# Refining a minibinder against a DUF5678 protein

A loop phenylalanine, ringed by binder side chains, marks the site on this target, a DUF5678 domain-containing protein from Candidatus Nealsonbacteria. Nearby, the 91-residue minibinder pairs its first strand with the target's last, while its later strands meet a largely nonpolar surface.

Target sequence: MAYKENAEWFYQHFPEIQTEYAGQIVVIHNQTIIFSYLDPQEGLPRLSAMIRGNPDSNQFFIHYVKRPNEIILGFVEGAVSRPSFYFSRHNVKILLY

Starting binder: GAKYIDINFDDDGKITKASIYDEDDNEKEVEAVPIDEYKSDDNHWKYYEIELYDEDSGDVLYKIDLLLKYYDDDDGNEIPQALGDVKRVIQ

All structures and effects on binding described here are computed rather than measured. Each design makes its substitutions in the running best, initially the starting binder.

## Design 1: Y4→L

Binder Y4, in strand 1, rests against target K93 and L95. With leucine, predicted binding is unchanged, so tyrosine stays. The pose shifts but both contacts survive, suggesting that they need no aromatic ring.

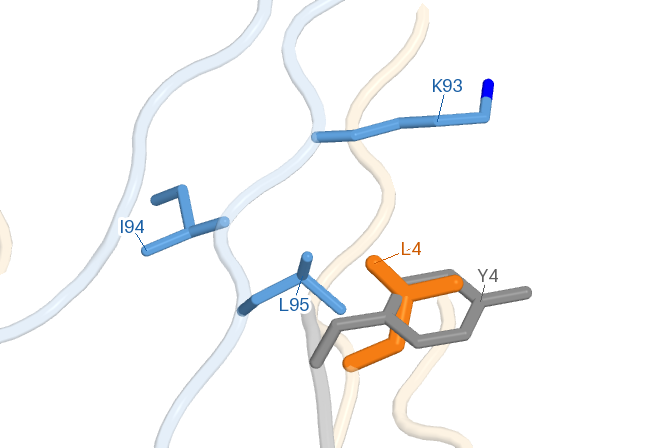
Y4→L beside target K93, I94 and L95, with the old binder overlaid on the new pose (old side chain gray, new orange, target blue). These views use one predicted model apiece and draw its polar contacts as dashes; the description keeps to bonds found in a majority of the models.

## Design 2: K69→H

Binder K69, in strand 6, grazes target Y3 and F60. Histidine scores level with the running best and is set aside. Its ring settles against target Y3, but neither this nor new contacts elsewhere bring an evident benefit.

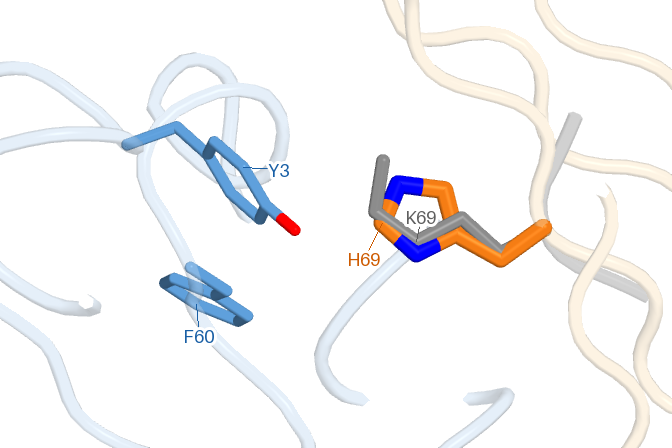
K69→H with target Y3 and F60.

## Design 3: I5→F + F9→Y

In strand 1, binder I5 touches target I94 and L96, and binder F9 touches target H90 and V92. Together the substitutions are expected neither to help nor to hurt, and neither is kept. In a shifted pose, binder Y9 adds a hydrogen bond to the target S88 backbone. Both positions retain their strand pairing, which may matter more.

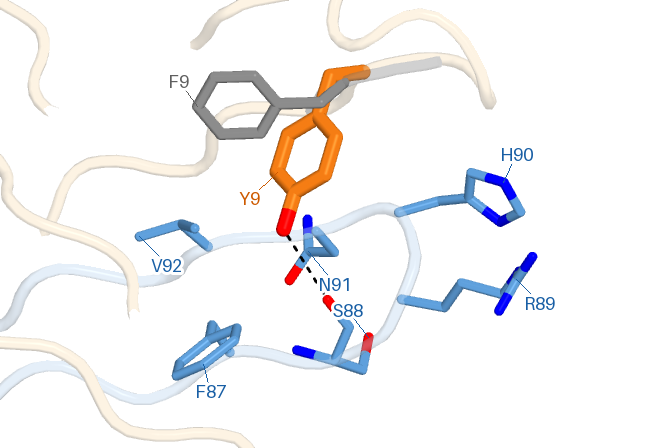
F9→Y along target F87 to V92, with the old binder overlaid on the new pose.

## Design 4: Y4→K

Lysine replaces the binder tyrosine lying against target K93 and L95. The modelled interface holds steady, and the running best stands. The lysine touches only L95, perhaps avoiding the like charge of K93 at little cost.

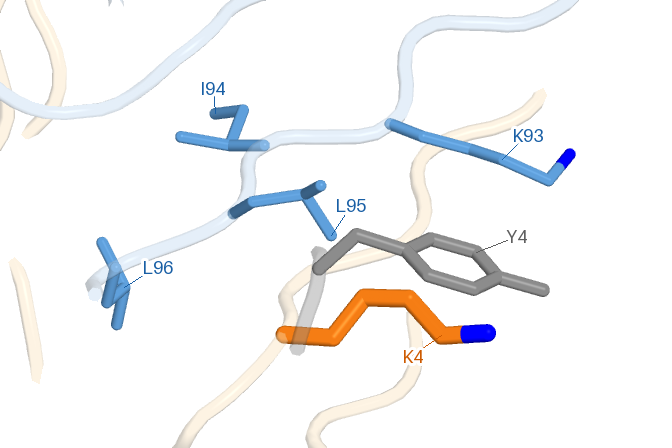
Y4→K beside target K93 to L96.

## Design 5: E37→T + A82→V

Binder E37, in strand 4, has no steady target contact, while A82, in strand 7, meets target F87. Predicted binding is improved, and both substitutions are carried forward. The threonine merely brushes target R52, whereas the valine reaches target F85, Y86 and F87. Fuller packing against these rings is a plausible cause, but neither substitution is tested alone.

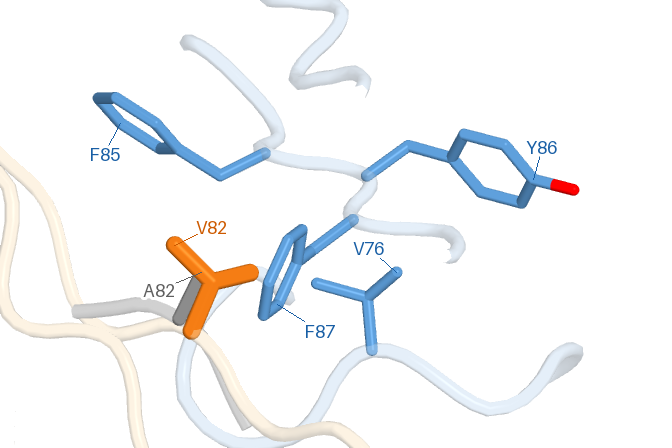
A82→V among target V76, F85, Y86 and F87.

## Design 6: L68→W

Binder L68, in strand 6, leans on target F87. Tryptophan leaves predicted binding about the same and is dropped. It contacts target R89 and V92 instead, and binder Y70 also loses F87, so gains and losses may cancel.

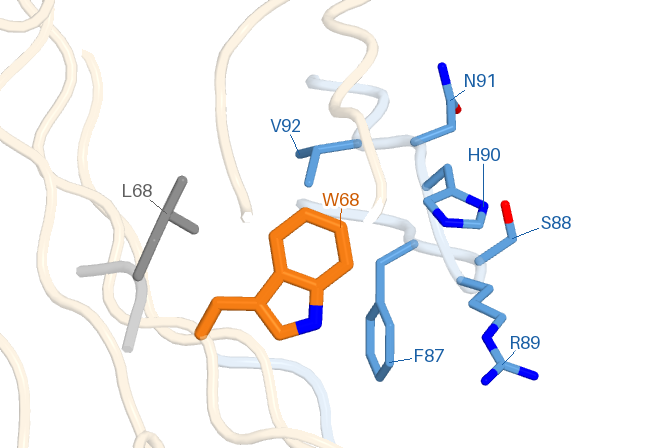
L68→W beside target F87 to V92.

## Design 7: I7→L

The backbone of binder I7, in strand 1, hydrogen-bonds to target N91 and V92. Leucine scores on a par with isoleucine, which remains. Both bonds persist, probably because they depend little on side-chain branching.

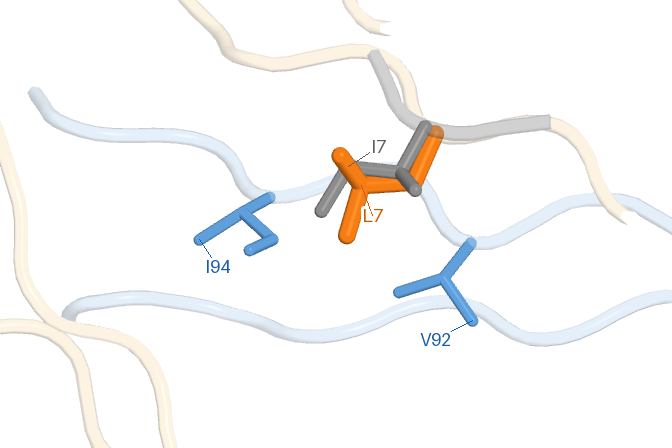
I7→L near target V92 and I94.

## Design 8: D85→Y

Binder D85, in strand 7, sits against the target's helical P40 and Q41. Tyrosine is predicted to strengthen binding and joins the running best. It keeps both contacts and adds a hydrogen bond to target Q41. A broad ring with a polar tip seems to suit this partly polar surface.

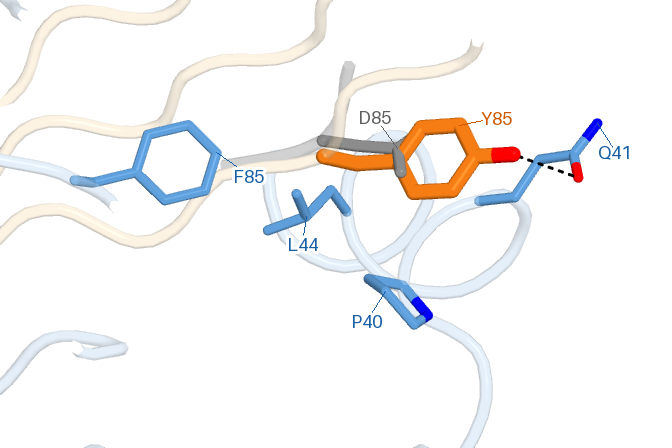
D85→Y with target P40, Q41, L44 and F85.

## Design 9: G84→A

Binder G84, also in strand 7, makes only glancing contact with target P40, L44 and F85. The modelled interface deteriorates sharply, so glycine stays. In a shifted pose, alanine pairs with the backbone of target V76 and touches target I94, while binder I5, W45 and L66 lose contacts. The earlier arrangement may lack room for a methyl group, or need backbone angles that favor glycine.

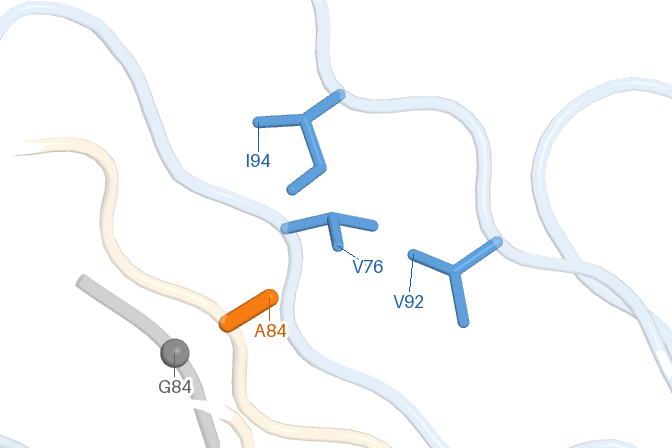
G84→A near target V76, V92 and I94, with the old binder overlaid on the new pose.

## Design 10: F9→Y

Binder F9 pairs with the backbone of target H90 and lies against target H90, N91 and V92. Tyrosine alone makes no appreciable difference to predicted binding and is not adopted. It preserves those contacts, suggesting that the shared ring and backbone suffice.

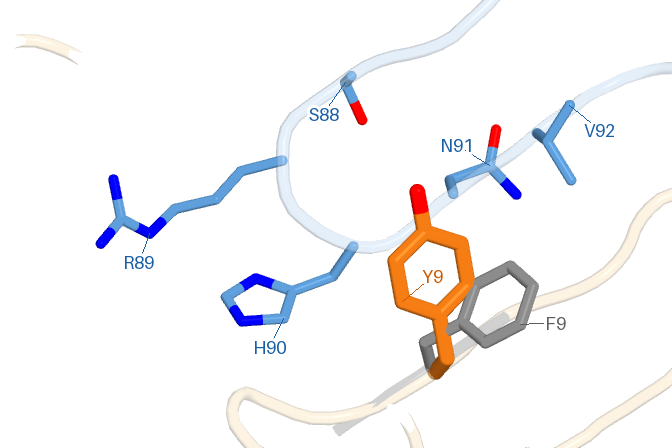
F9→Y alongside target S88 to V92.

## Design 11: Y4→D

In the running best, binder Y4 contacts target L95. Aspartate scores about the same, and tyrosine again remains. A salt bridge forms with target K93, its benefit perhaps offset by the cost of taking water from the charges.

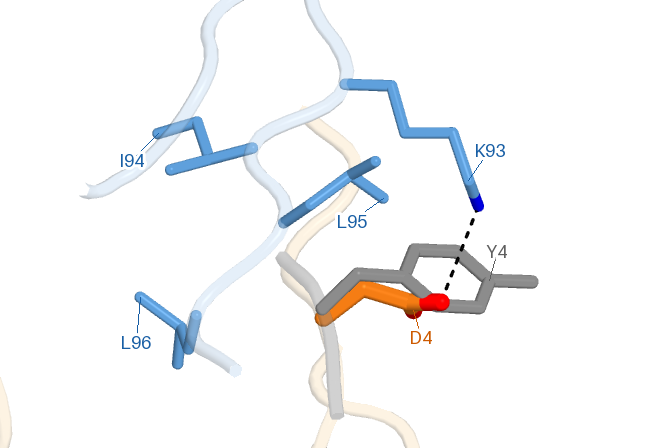
Y4→D next to target K93 to L96.

## Design 12: L67→W

Binder L67, in strand 6, nestles against L44, L47 and I51 on a target helix. Tryptophan is expected to hurt badly and is rejected. The pose shifts, leaving the new ring against target I25 and L44 and hydrogen-bonded to target Y37, while binder W45, Y47 and L66 lose contacts. The indole is probably too bulky for the space leucine fills.

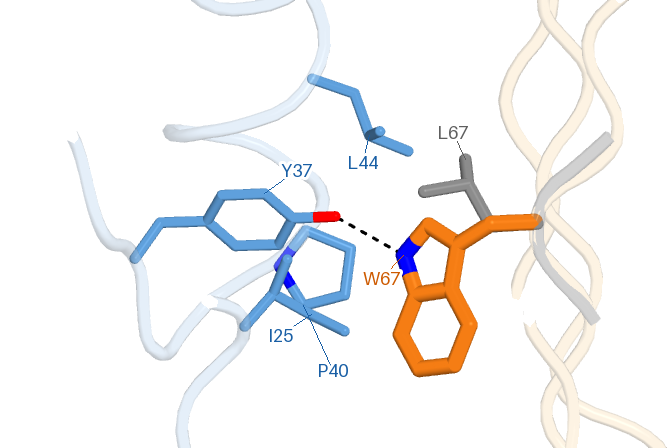
L67→W among target I25, Y37, P40 and L44, with the old binder overlaid on the new pose.

## Design 13: Y70→F

Binder Y70, in strand 6, touches target F87. Phenylalanine scores above the running best and is kept. Yet it has no steady target contact, so local packing does not explain the gain. The cause may be the shifted pose, in which binder Y47 bonds to the target L44 backbone, and binder P80 and L83 meet target R89 and I62, respectively.

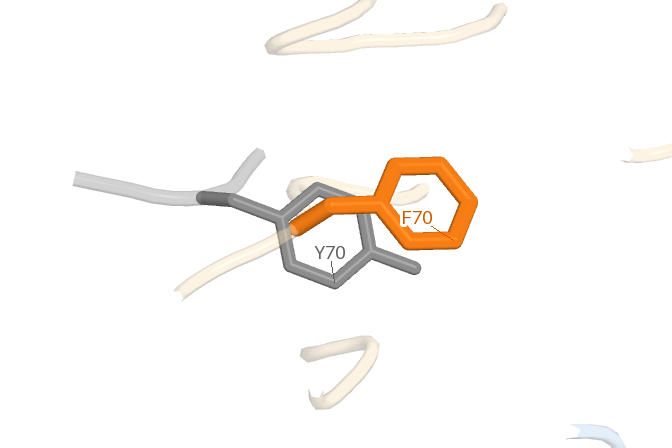
Y70→F with the old binder overlaid on the new pose and no target residue near enough to draw.

## Design 14: Y85→F

Binder Y85 now lies against target F85 and I94 and hydrogen-bonds to the target L95 backbone. Predicted binding is greatly reduced with phenylalanine, so tyrosine stays. Without its hydroxyl, the ring loses that bond and meets target Y64 instead. The hydroxyl probably anchors the ring, at a reach the original aspartate could not match.

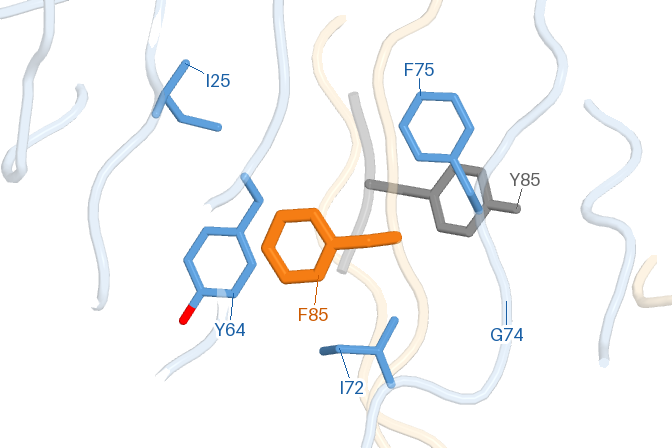
Y85→F near target I25, Y64 and F75, with the old binder overlaid on the new pose.

## Design 15: Q81→F

Binder Q81, in strand 7, rests on target G74. The modelled interface is no better or worse with phenylalanine, and glutamine is retained. The ring meets target F75, apparently trading one contact for another of similar worth.

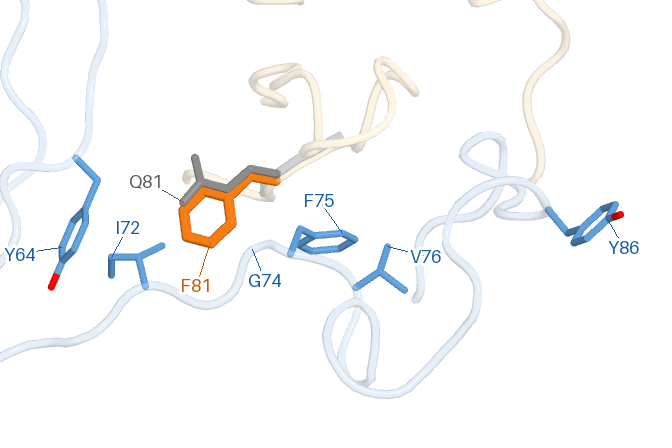
Q81→F near target Y64, G74, F75 and Y86.

## Design 16: P80→F

Binder P80, in strand 7, touches target R89. The modelled interface improves, making this the running best. Phenylalanine forms a backbone hydrogen bond with target S88 and lies against target S88, H90, N91 and V92, although binder D6, I7 and N8 lose polar contacts. Replacing proline frees a backbone NH and adds a large ring, either of which could explain the gain.

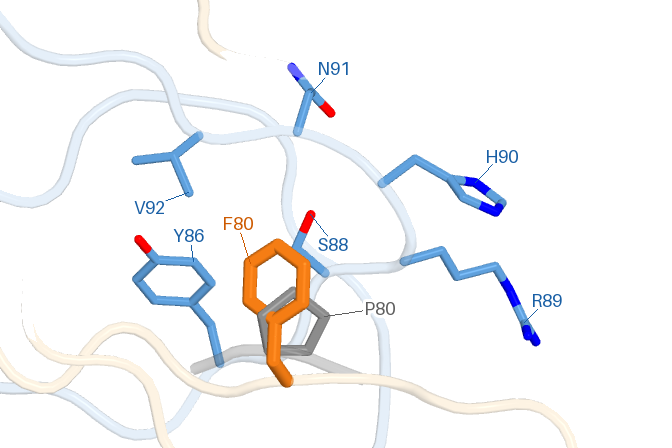
P80→F with target Y86 and S88 to V92.

## The final binder

Design 16 is the overall best and scores far above the start. It carries E37→T + Y70→F + P80→F + A82→V + D85→Y, and its interface is predicted with confidence.

Final binder: GAKYIDINFDDDGKITKASIYDEDDNEKEVEAVPIDTYKSDDNHWKYYEIELYDEDSGDVLYKIDLLLKFYDDDDGNEIFQVLGYVKRVIQ

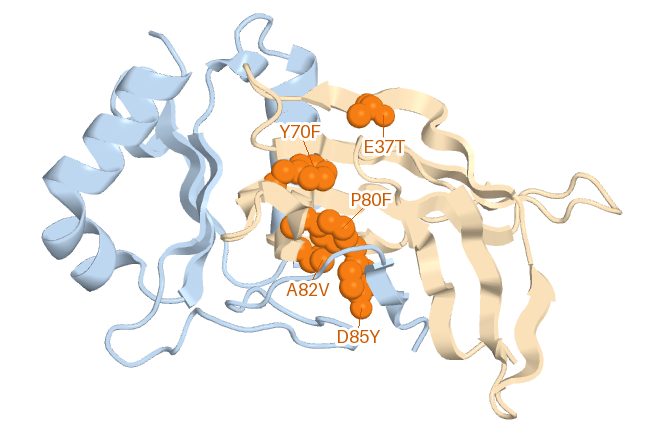
The final complex, with the target pale blue, the binder pale orange and the substituted side chains as orange spheres.

## What this target wants

The predictions favor a binder whose residues 3, 5, 7 and 9 pair through the backbone with target L96, I94, V92 and H90. The side chains tested along this strand are forgiving: position 4 accepts aromatic, aliphatic or charged residues.

Nonpolar packing surrounds this pairing, with binder W45 on target I51 and I62, binder L67 on target L44, and binder L83 on target I25 and I62. In strand 7, the predictions favor phenylalanine over proline at 80, and a hydrogen-bonding tyrosine at 85. They also prefer valine at 82 together with threonine at 37, and phenylalanine at 70, whose effect appears indirect.

The changes to avoid are a side chain at binder G84, tryptophan's bulk at 67 and loss of the hydroxyl at 85. Each shifts the pose and is predicted to weaken binding greatly.